How can a small helical protein grip a surface where greasy patches sit among charged side chains? That is the problem posed by this site on small ribosomal subunit protein uS9 from Lawsonia intracellularis. A binder has to cover nonpolar surface without leaving nearby charges cut off from both water and a partner.

Target sequence: MSTEFNYATGRRKTAVARTRLYPGNGTIKINGRPLENYFPRKSLQMIIRQPLVHTKLLDKYDIKINVSGGGVSGQAEAVRHGISRALLEVNPELRSLLKPVGFLTRDARQKERKKYGLRAARAKYQYSKR

Starting binder, 75 residues long: MLSRFEVFKEFLIAIFKLSKKEGLSAEEFNEVLFFQMKEYGREVIKAGEKYDEDEAEKVVNELAEKYEKDLAAEQ

Modelled complex:
């Protein structure tokens, strides 16, 4: 019972995040380290928390993640994806909250990024940041 | 039922509030905003919908400006 968890794998590029959700109070551990220790950049921490914020579950689960592969930002995105999929295992009705904003989309490998629309959006994003 | 764009807006508002609570700098908050705008655009295009990038940018820029203003007022 207290050791039961919901499991999912998240992926981004070559990064893979094996994600376990336990009932708890909002602790996030990545490769045995606190979230803030593994990802010191607060923006990445926020990106990882996004699915929990959106579903209003920030303080409901303890989350243990084993992540490997890719770079730092790819790993953060894989973790977000894994948390989102694990939340669906807990409550499939969350799909309507998670799907529209891309939390369930595996942007794995270059296949989905080969569409010209993604490249154009990236270019305009850089221009908008000026 | 909320549209994809309305879900995107509601989500960004929730992130704005949490970012202030967690103490993100304006630069860090902007990184989260633009990351999410990019993801939203990809999802719209993948769904075969017409992506109104100006509409999405307007929401993002308004929140970014408000965040900077709120931080300045706290000093």
């Amino acid at each position: 019972m207290s050791t039961e968890f919901n499991y999912a794998t998240g992926r981004r590029k070559t990064a893979v995040a094996r994600t376990r959700l336990y009932p708890g109070n909002g602790t996030i551990k990545i490769n045995g380290r606190p979230l803030e220790n593994y990802f010191p950049r607060k923006s990445l921490q926020m990106i990882i928390r996004q699915p929990l914020v959106h579903t209003k579950l920030l303080d409901k689960y303890d989350i243990k993640i084993n992540v490997s592969g890719g770079g730092v930002s790819g790993q953060a995105e894989a973790v977000r994806h894994g948390i989102s999929r694990a939340l669906l295992e807990v409550n499939p009705e969350l799909r309507s909250l998670l799907k529209p904003v891309g939390f369930l989309t595996r942007d794995a490998r270059q296949k989905e990024r080969k569409k010209y629309g993604l490249r154009a959006a990236r270019a305009k994003y850089q221009y908008s940041k000026r | 039922m909320l549209s994809r764009f309305e879900v995107f807006k509601e989500f960004l508002i929730a992130i704005f509030k949490l970012s202030k609570k967690e103490g993100l700098s304006a630069e860090e908050f902007n990184e989260v905003l633009f990351f999410q705008m990019k993801e939203y655009g990809r999802e719209v295009i993948k769904a075969g919908e017409k992506y109104d990038e100006d509409e999405a940018e307007k929401v993002v820029n308004e929140l970014a400006e408000k965040y900077e203003k709120d931080l300045a007022a706290e000093q």

Every structure here, like every gain, loss or neutral effect, is a computational estimate rather than a measurement.

At the start, the binder's first helix lies against target Met46, Gln50, Val53, His54 and Phe103, while its second runs from target Arg41 past Glu77 and Arg80 to Thr105. Each mutant is made from, and compared with, the incumbent, meaning the best design so far. All mutations are in the binder.

## Mutant 1

Does Phe11→Tyr/Phe34→Tyr/Glu43→Gln improve predicted binding? No, it is a regression.

In the incumbent, Phe11 rests against target Gln50, His54 and Phe103, Phe34 meets target Tyr125, and Glu43 hydrogen-bonds to target Thr105. The mutant adds hydroxyls and removes a charge. It cannot be placed reliably, and no single mutation can take the blame.

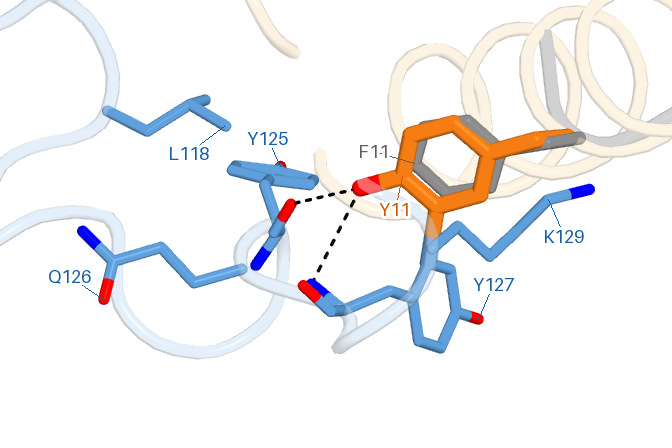
Phe11→Tyr near target Leu118, Tyr125 and Tyr127, with the old binder laid onto the new pose, the old side chain gray, the new one orange and target residues blue. Dashes in these pictures mark polar contacts in a single prediction; some don't hold up in repeat predictions, and the text doesn't count them.

## Mutant 2

What is the binding consequence of Val7→Tyr/Leu24→Arg/Phe34→Lys? Predicted binding is reduced.

Binder Val7 grazes target Pro100 and Val101, Leu24 lies against target Lys42 and Met46, and Phe34 against target Tyr125. Added positive charge may suit this basic target poorly, but without a dependable pose the mutations' effects remain unclear.

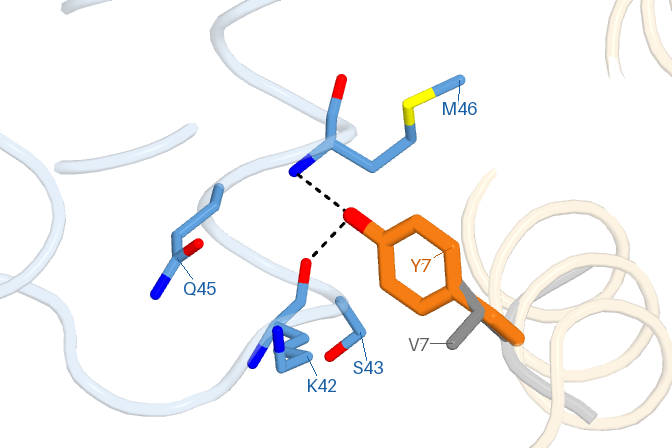
Val7→Tyr near target Lys42, Ser43, Gln45 and Met46, with the old binder overlaid on the new pose.

## Mutant 3

After Gln36→Leu, does predicted binding go down? Yes, it does.

From the binder's second helix, Gln36 hydrogen-bonds to target Arg80 and the backbone of target Val101. Leucine's side chain cannot make such bonds, which may explain why no convincing complex emerges.

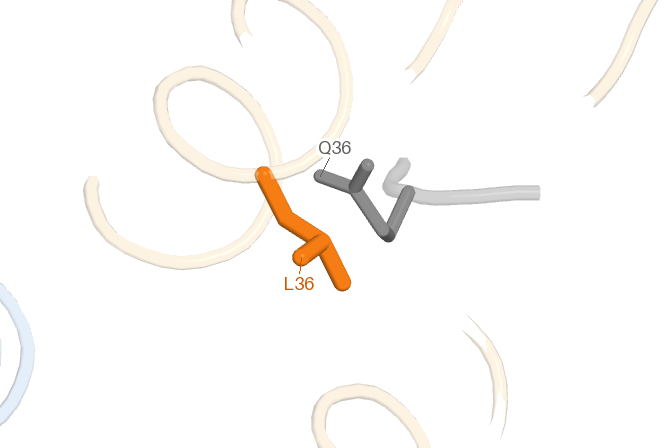
Gln36→Leu, with the old binder overlaid on the new pose and no target residue close enough to draw.

## Mutant 4

How does Phe34→Tyr alter the interaction? The modelled interaction is diminished.

The incumbent's ring, on the second helix, leans on target Tyr125, whereas the mutant has no trustworthy placement. The added hydroxyl may be costly to shield from water. This mutation could have been enough to set back mutant 1.

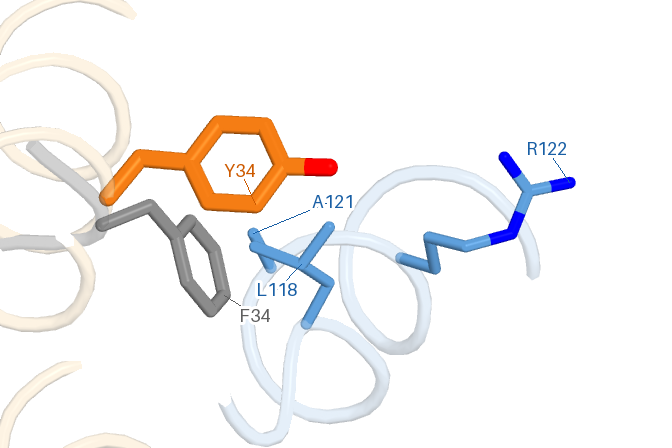
Phe34→Tyr near target Leu118, Ala121 and Arg122, with the old binder overlaid on the new pose.

## Mutant 5

Does Arg4→Pro compromise binding? Yes, predicted binding is compromised.

Arg4, early in the binder's first helix, rests on target Pro100. Proline shortens that reach and lacks a backbone amide hydrogen, so it may disturb the helix, although the mutant's pose is too uncertain to tell.

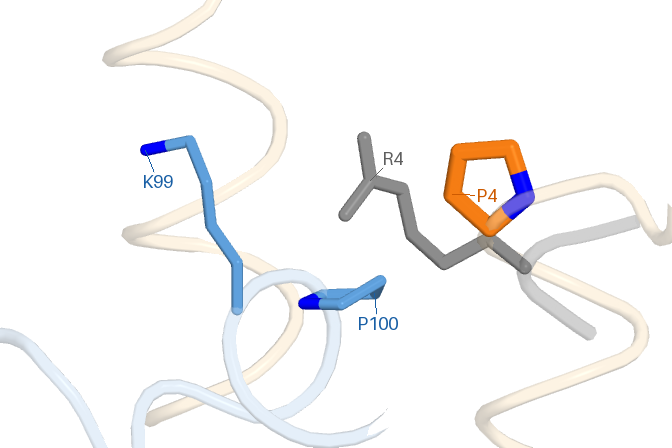
Arg4→Pro beside target Lys99 and Pro100.

## Mutant 6

What does Leu24→Tyr do to predicted affinity? It probably lowers it.

Leu24 sits in the loop between the binder's first two helices, against target Lys42 and Met46. A larger, rigid ring may fit poorly there, but no reliable pose confirms this.

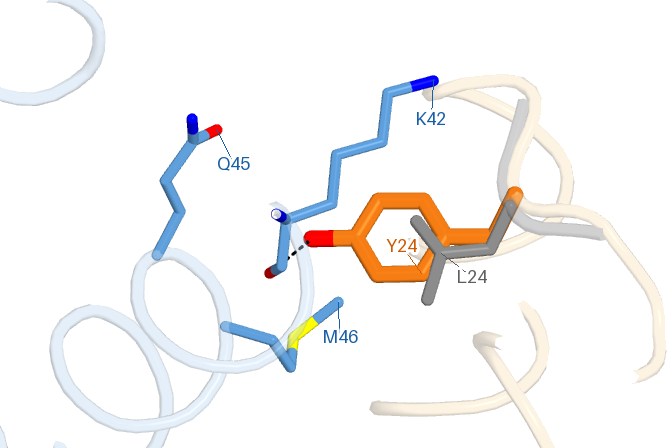
Leu24→Tyr near target Lys42, Gln45 and Met46, with the old binder overlaid on the new pose.

## Mutant 7

Is Gly23→Glu/Gln36→Asp/Glu53→Asp an improvement? No, it is a predicted regression.

The backbone of binder Gly23 hydrogen-bonds to target Lys42, Gln36 bonds to target Arg80 and Val101, and Glu53 merely brushes target Ala121. The mutant finds no settled position. Lost loop flexibility or aspartate's shorter reach at position 36 could contribute.

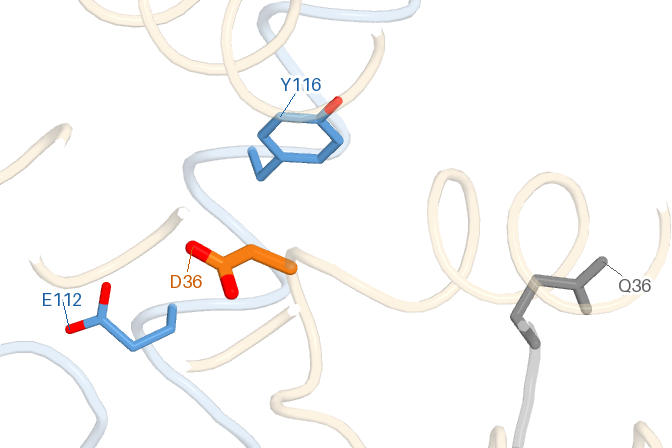
Gln36→Asp near target Glu112 and Tyr116, with the old binder overlaid on the new pose.

## Mutant 8

What does Ala14→Met mean for binding? Computed binding is reduced.

Ala14, on the binder's first helix, only skims target Val53. Methionine offers more nonpolar surface, yet yields no dependable pose, perhaps because there is too little room for it.

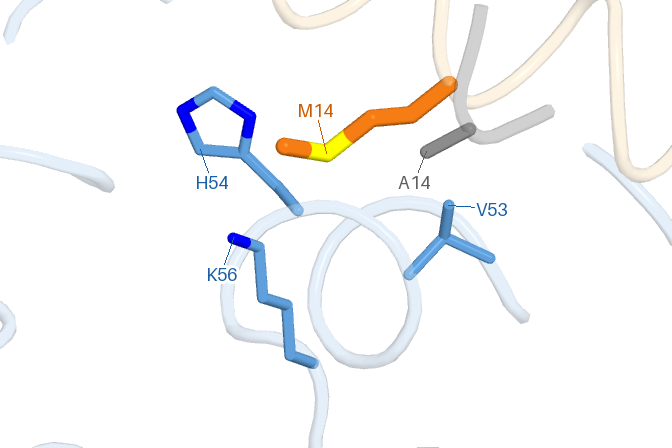
Ala14→Met beside target Val53, His54 and Lys56.

## Mutant 9

Does predicted binding fall after Leu18→Trp/Leu24→Asp/Val32→Tyr? No, it stays about level.

The original residues all gather around target Met46. The mutant adopts a different pose, in which Trp18 lies against target Arg122, Gln126 and Tyr127, while Asp24 forms a salt bridge and Tyr32 a hydrogen bond with that same arginine. A similar outcome can thus conceal a different interface. The starting design remains the incumbent.

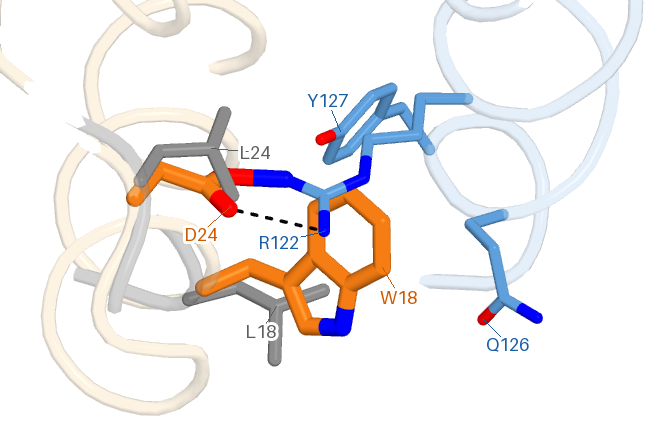
Leu18→Trp/Leu24→Asp near target Arg122, Gln126 and Tyr127, with the old binder overlaid on the new pose.

## Mutant 10

How does Phe35→Ile change the interaction? It leaves the modelled interaction about as strong.

Phe35, on the binder's second helix, touches target Ile47, Glu77 and Arg80. Isoleucine keeps only Ile47, while contacts elsewhere come and go. The ring apparently gains little from its charged neighbours. The mutation is not kept.

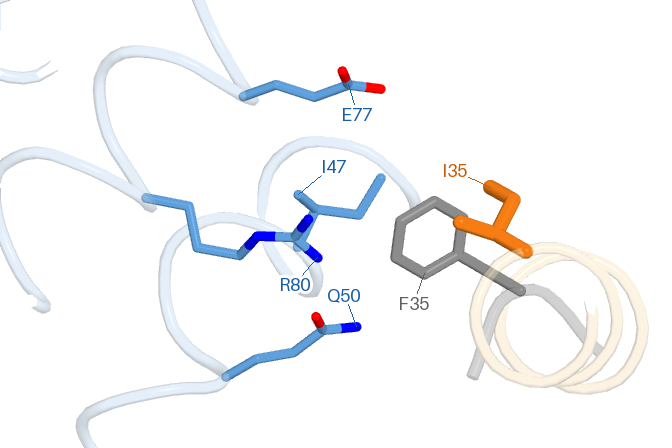
Phe35→Ile among target Ile47, Gln50, Glu77 and Arg80.

## Mutant 11

Is binding compromised by Phe35→Glu? Yes, according to the prediction.

An acid replaces the ring that lay against target Ile47, Glu77 and Arg80, and no credible pose results. Since isoleucine is tolerated, repulsion from Glu77 is a likelier cause than loss of the ring.

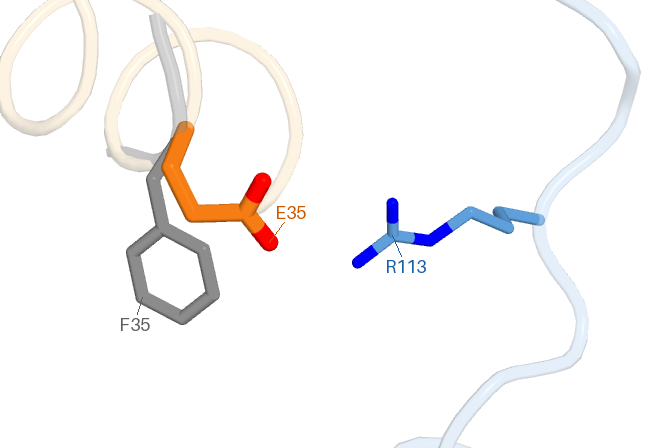
Phe35→Glu near target Arg113, with the old binder overlaid on the new pose.

## Mutant 12

What does Phe11→Tyr/Glu31→Asp/Glu57→Thr do to affinity? Nothing meaningful; predicted affinity holds steady.

In a shifted pose, binder Tyr11 keeps the old ring's neighbours and adds a hydrogen bond to target Gln50. Asp31 gives up target Arg41 and Ser43 for a hydrogen bond to target Gln126, and Thr57 loses a faint touch on target Lys124. Gains and losses may cancel, and the incumbent stays.

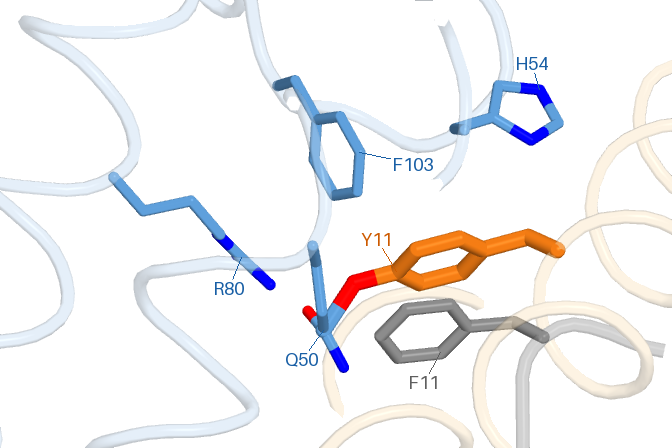
Phe11→Tyr among target Gln50, His54, Arg80 and Phe103.

## Mutant 13

Does Phe35→Lys improve predicted binding? Yes, by a large margin.

Like the ring before it, binder Lys35 lies against target Ile47, but it also forms a salt bridge with target Glu77. A hydrocarbon stem with a positive tip seems to satisfy both neighbours, despite target Arg80 nearby. This reading fits the whole series, in which isoleucine is neutral and glutamate unfavorable. The mutant becomes the incumbent.

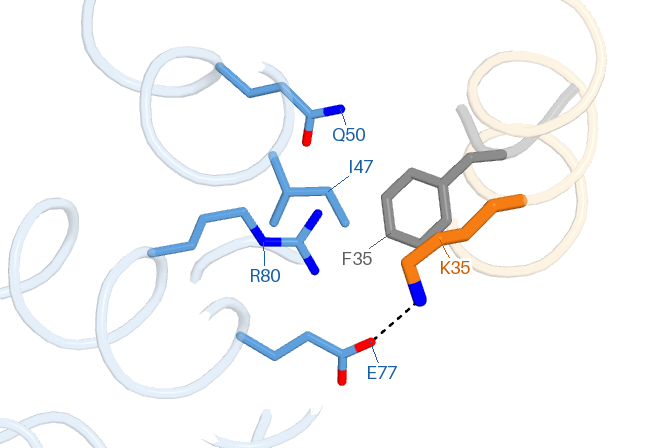
Phe35→Lys among target Ile47, Gln50, Glu77 and Arg80.

## Mutant 14

What is the consequence of Glu65→Asn? Predicted binding is enhanced.

Position 65, on the binder's third helix, has no lasting contact with the target before or after, so the contacts do not explain the gain. Asn65 is carried forward with Lys35.

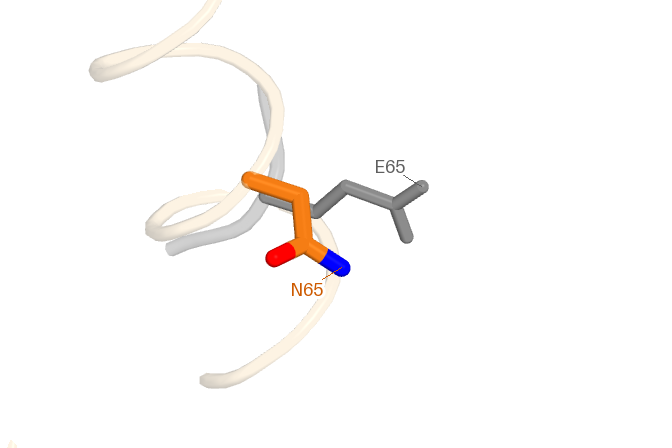
Glu65→Asn, with no target residue close enough to draw.

## Mutant 15

After Arg4→Ile/Gln36→Met/Glu43→Asn, does predicted binding drop? No, it rises slightly instead.

Binder Ile4 loses arginine's hydrogen bond to the backbone of target Pro100 and only grazes that residue. Gln36 by now simply rests on target Gln50, which Met36 touches more lightly. Asn43 exchanges a salt bridge with target Lys99 and a hydrogen bond to target Thr105 for bonds to the target backbone at Pro100 and Val101.

The pose shifts, and binder Glu31 regains target Ser43. No one mutation can be credited, and all three are kept.

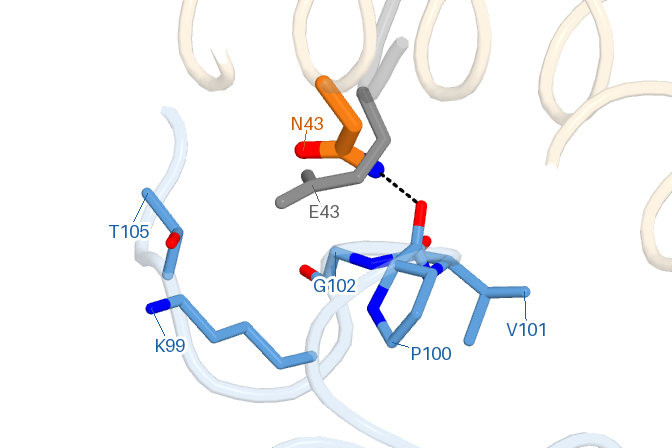
Glu43→Asn beside target Lys99, Pro100, Val101, Gly102 and Thr105.

## Mutant 16

How does Phe11→Leu/Glu27→Asp/Glu57→Gln affect the interaction? The computed interaction is enhanced.

Binder Leu11 lets go of target Gln50 but retains target His54, Val101 and Phe103. Asp27 loses a salt bridge with target Arg41. Where Glu57 only brushed target Arg119, Gln57 hydrogen-bonds to the backbone of that residue and of target Ala120. These bonds or repacking in the shifted pose may outweigh the lost bridge. All three mutations join the incumbent.

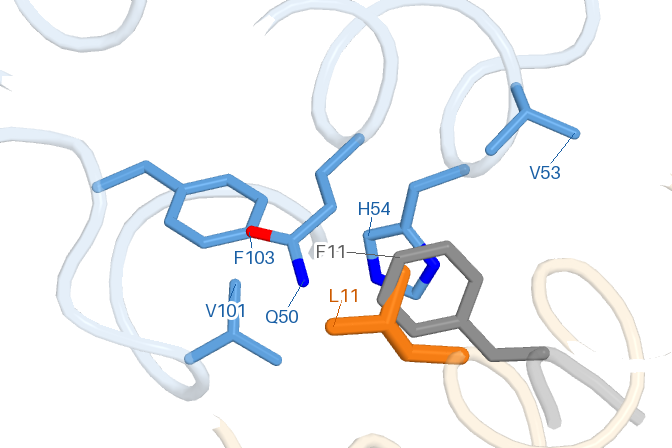
Phe11→Leu among target Gln50, Val53, His54, Val101 and Phe103.

## Mutant 17

Does Asn43→Glu compromise binding? It doesn't; it strengthens predicted binding.

In the incumbent, Asn43 now makes only glancing contact with target Pro100, Val101 and Gly102. The longer glutamate settles against Gly102 and recovers the hydrogen bond to target Thr105, plausibly through better reach. This return to the starting residue is kept, showing that a member of a successful group can still be improved.

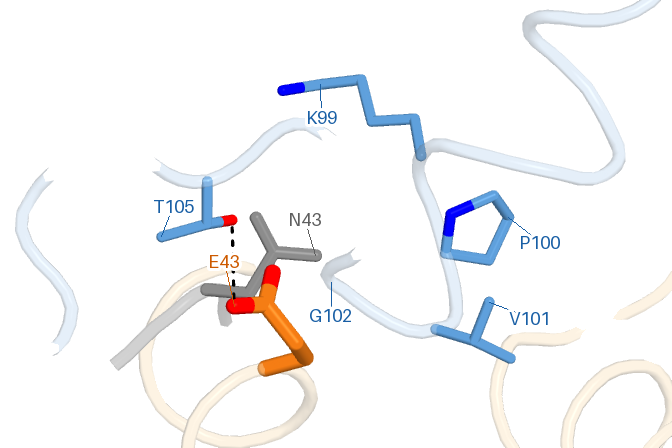
Asn43→Glu beside target Lys99, Pro100, Val101, Gly102 and Thr105.

## Mutant 18

What does Glu28→Gln do to affinity? Nothing meaningful; expected affinity holds steady.

Glu28, on the binder's second helix, rests against target Lys42 without forming a salt bridge, which may be why its charge is dispensable. Gln28 skims target Lys42 and Ser43 in a shifted pose and is not retained.

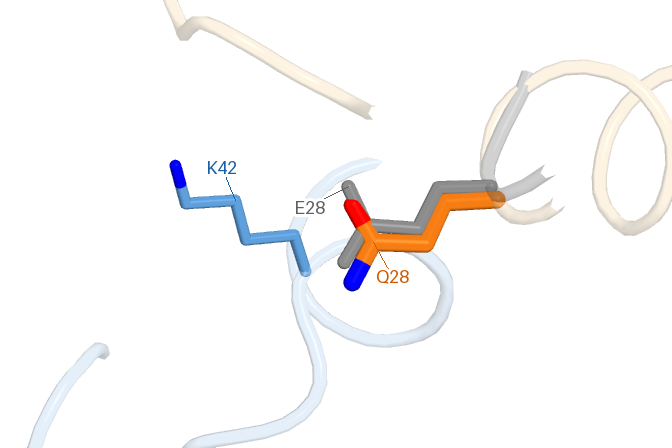
Glu28→Gln beside target Lys42.

## The resulting design

The best design overall is mutant 17, predicted to bind far better than the start and with a confidently modelled interface. It carries Arg4→Ile/Phe11→Leu/Glu27→Asp/Phe35→Lys/Gln36→Met/Glu57→Gln/Glu65→Asn.

Final sequence: MLSIFEVFKELLIAIFKLSKKEGLSADEFNEVLFKMMKEYGREVIKAGEKYDEDEAQKVVNELANKYEKDLAAEQ

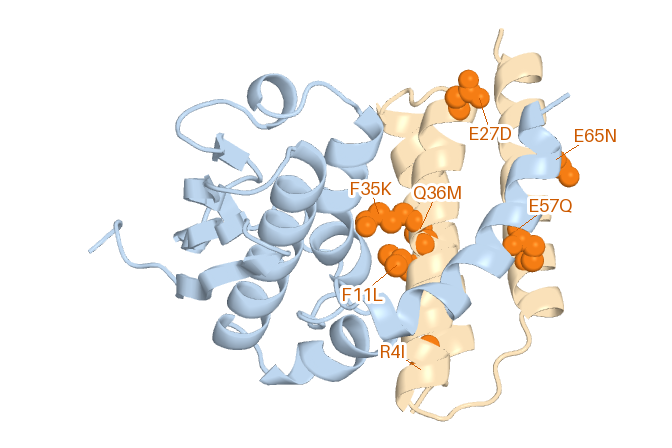
The whole final complex, with the target pale blue, the binder pale orange and side chains that differ from the start as orange spheres.

## What the target wants

The predictions most clearly favor lysine at binder position 35, where it can lie along target Ile47 and pair with target Glu77. Around it they favor glutamates: binder Glu31 for target Arg41 and Ser43, Glu39 for target Arg80, and Glu43 for target Thr105. Charge appears to be a local matter, since this basic target rewards a well-placed positive group.

The favored design also has an aliphatic face. Binder Ile4, Val7 and Leu11 cover the patch formed by target Pro100, Val101 and Phe103, while binder Ile15, Leu18, Leu24 and Val32 surround target Met46. Nearby, the backbones of binder Glu22 and Gly23 hold target Lys42, and the side chain of Glu22 pairs with target Arg49.

Judged in the starting design, the predictions disfavor glutamate at binder position 35, proline at 4, methionine at 14, tyrosine at 34 and probably tyrosine at 24. Leucine at 36 also fares poorly while the glutamine it replaces is hydrogen-bonded, although methionine is accepted later, alongside other mutations, once those bonds are gone.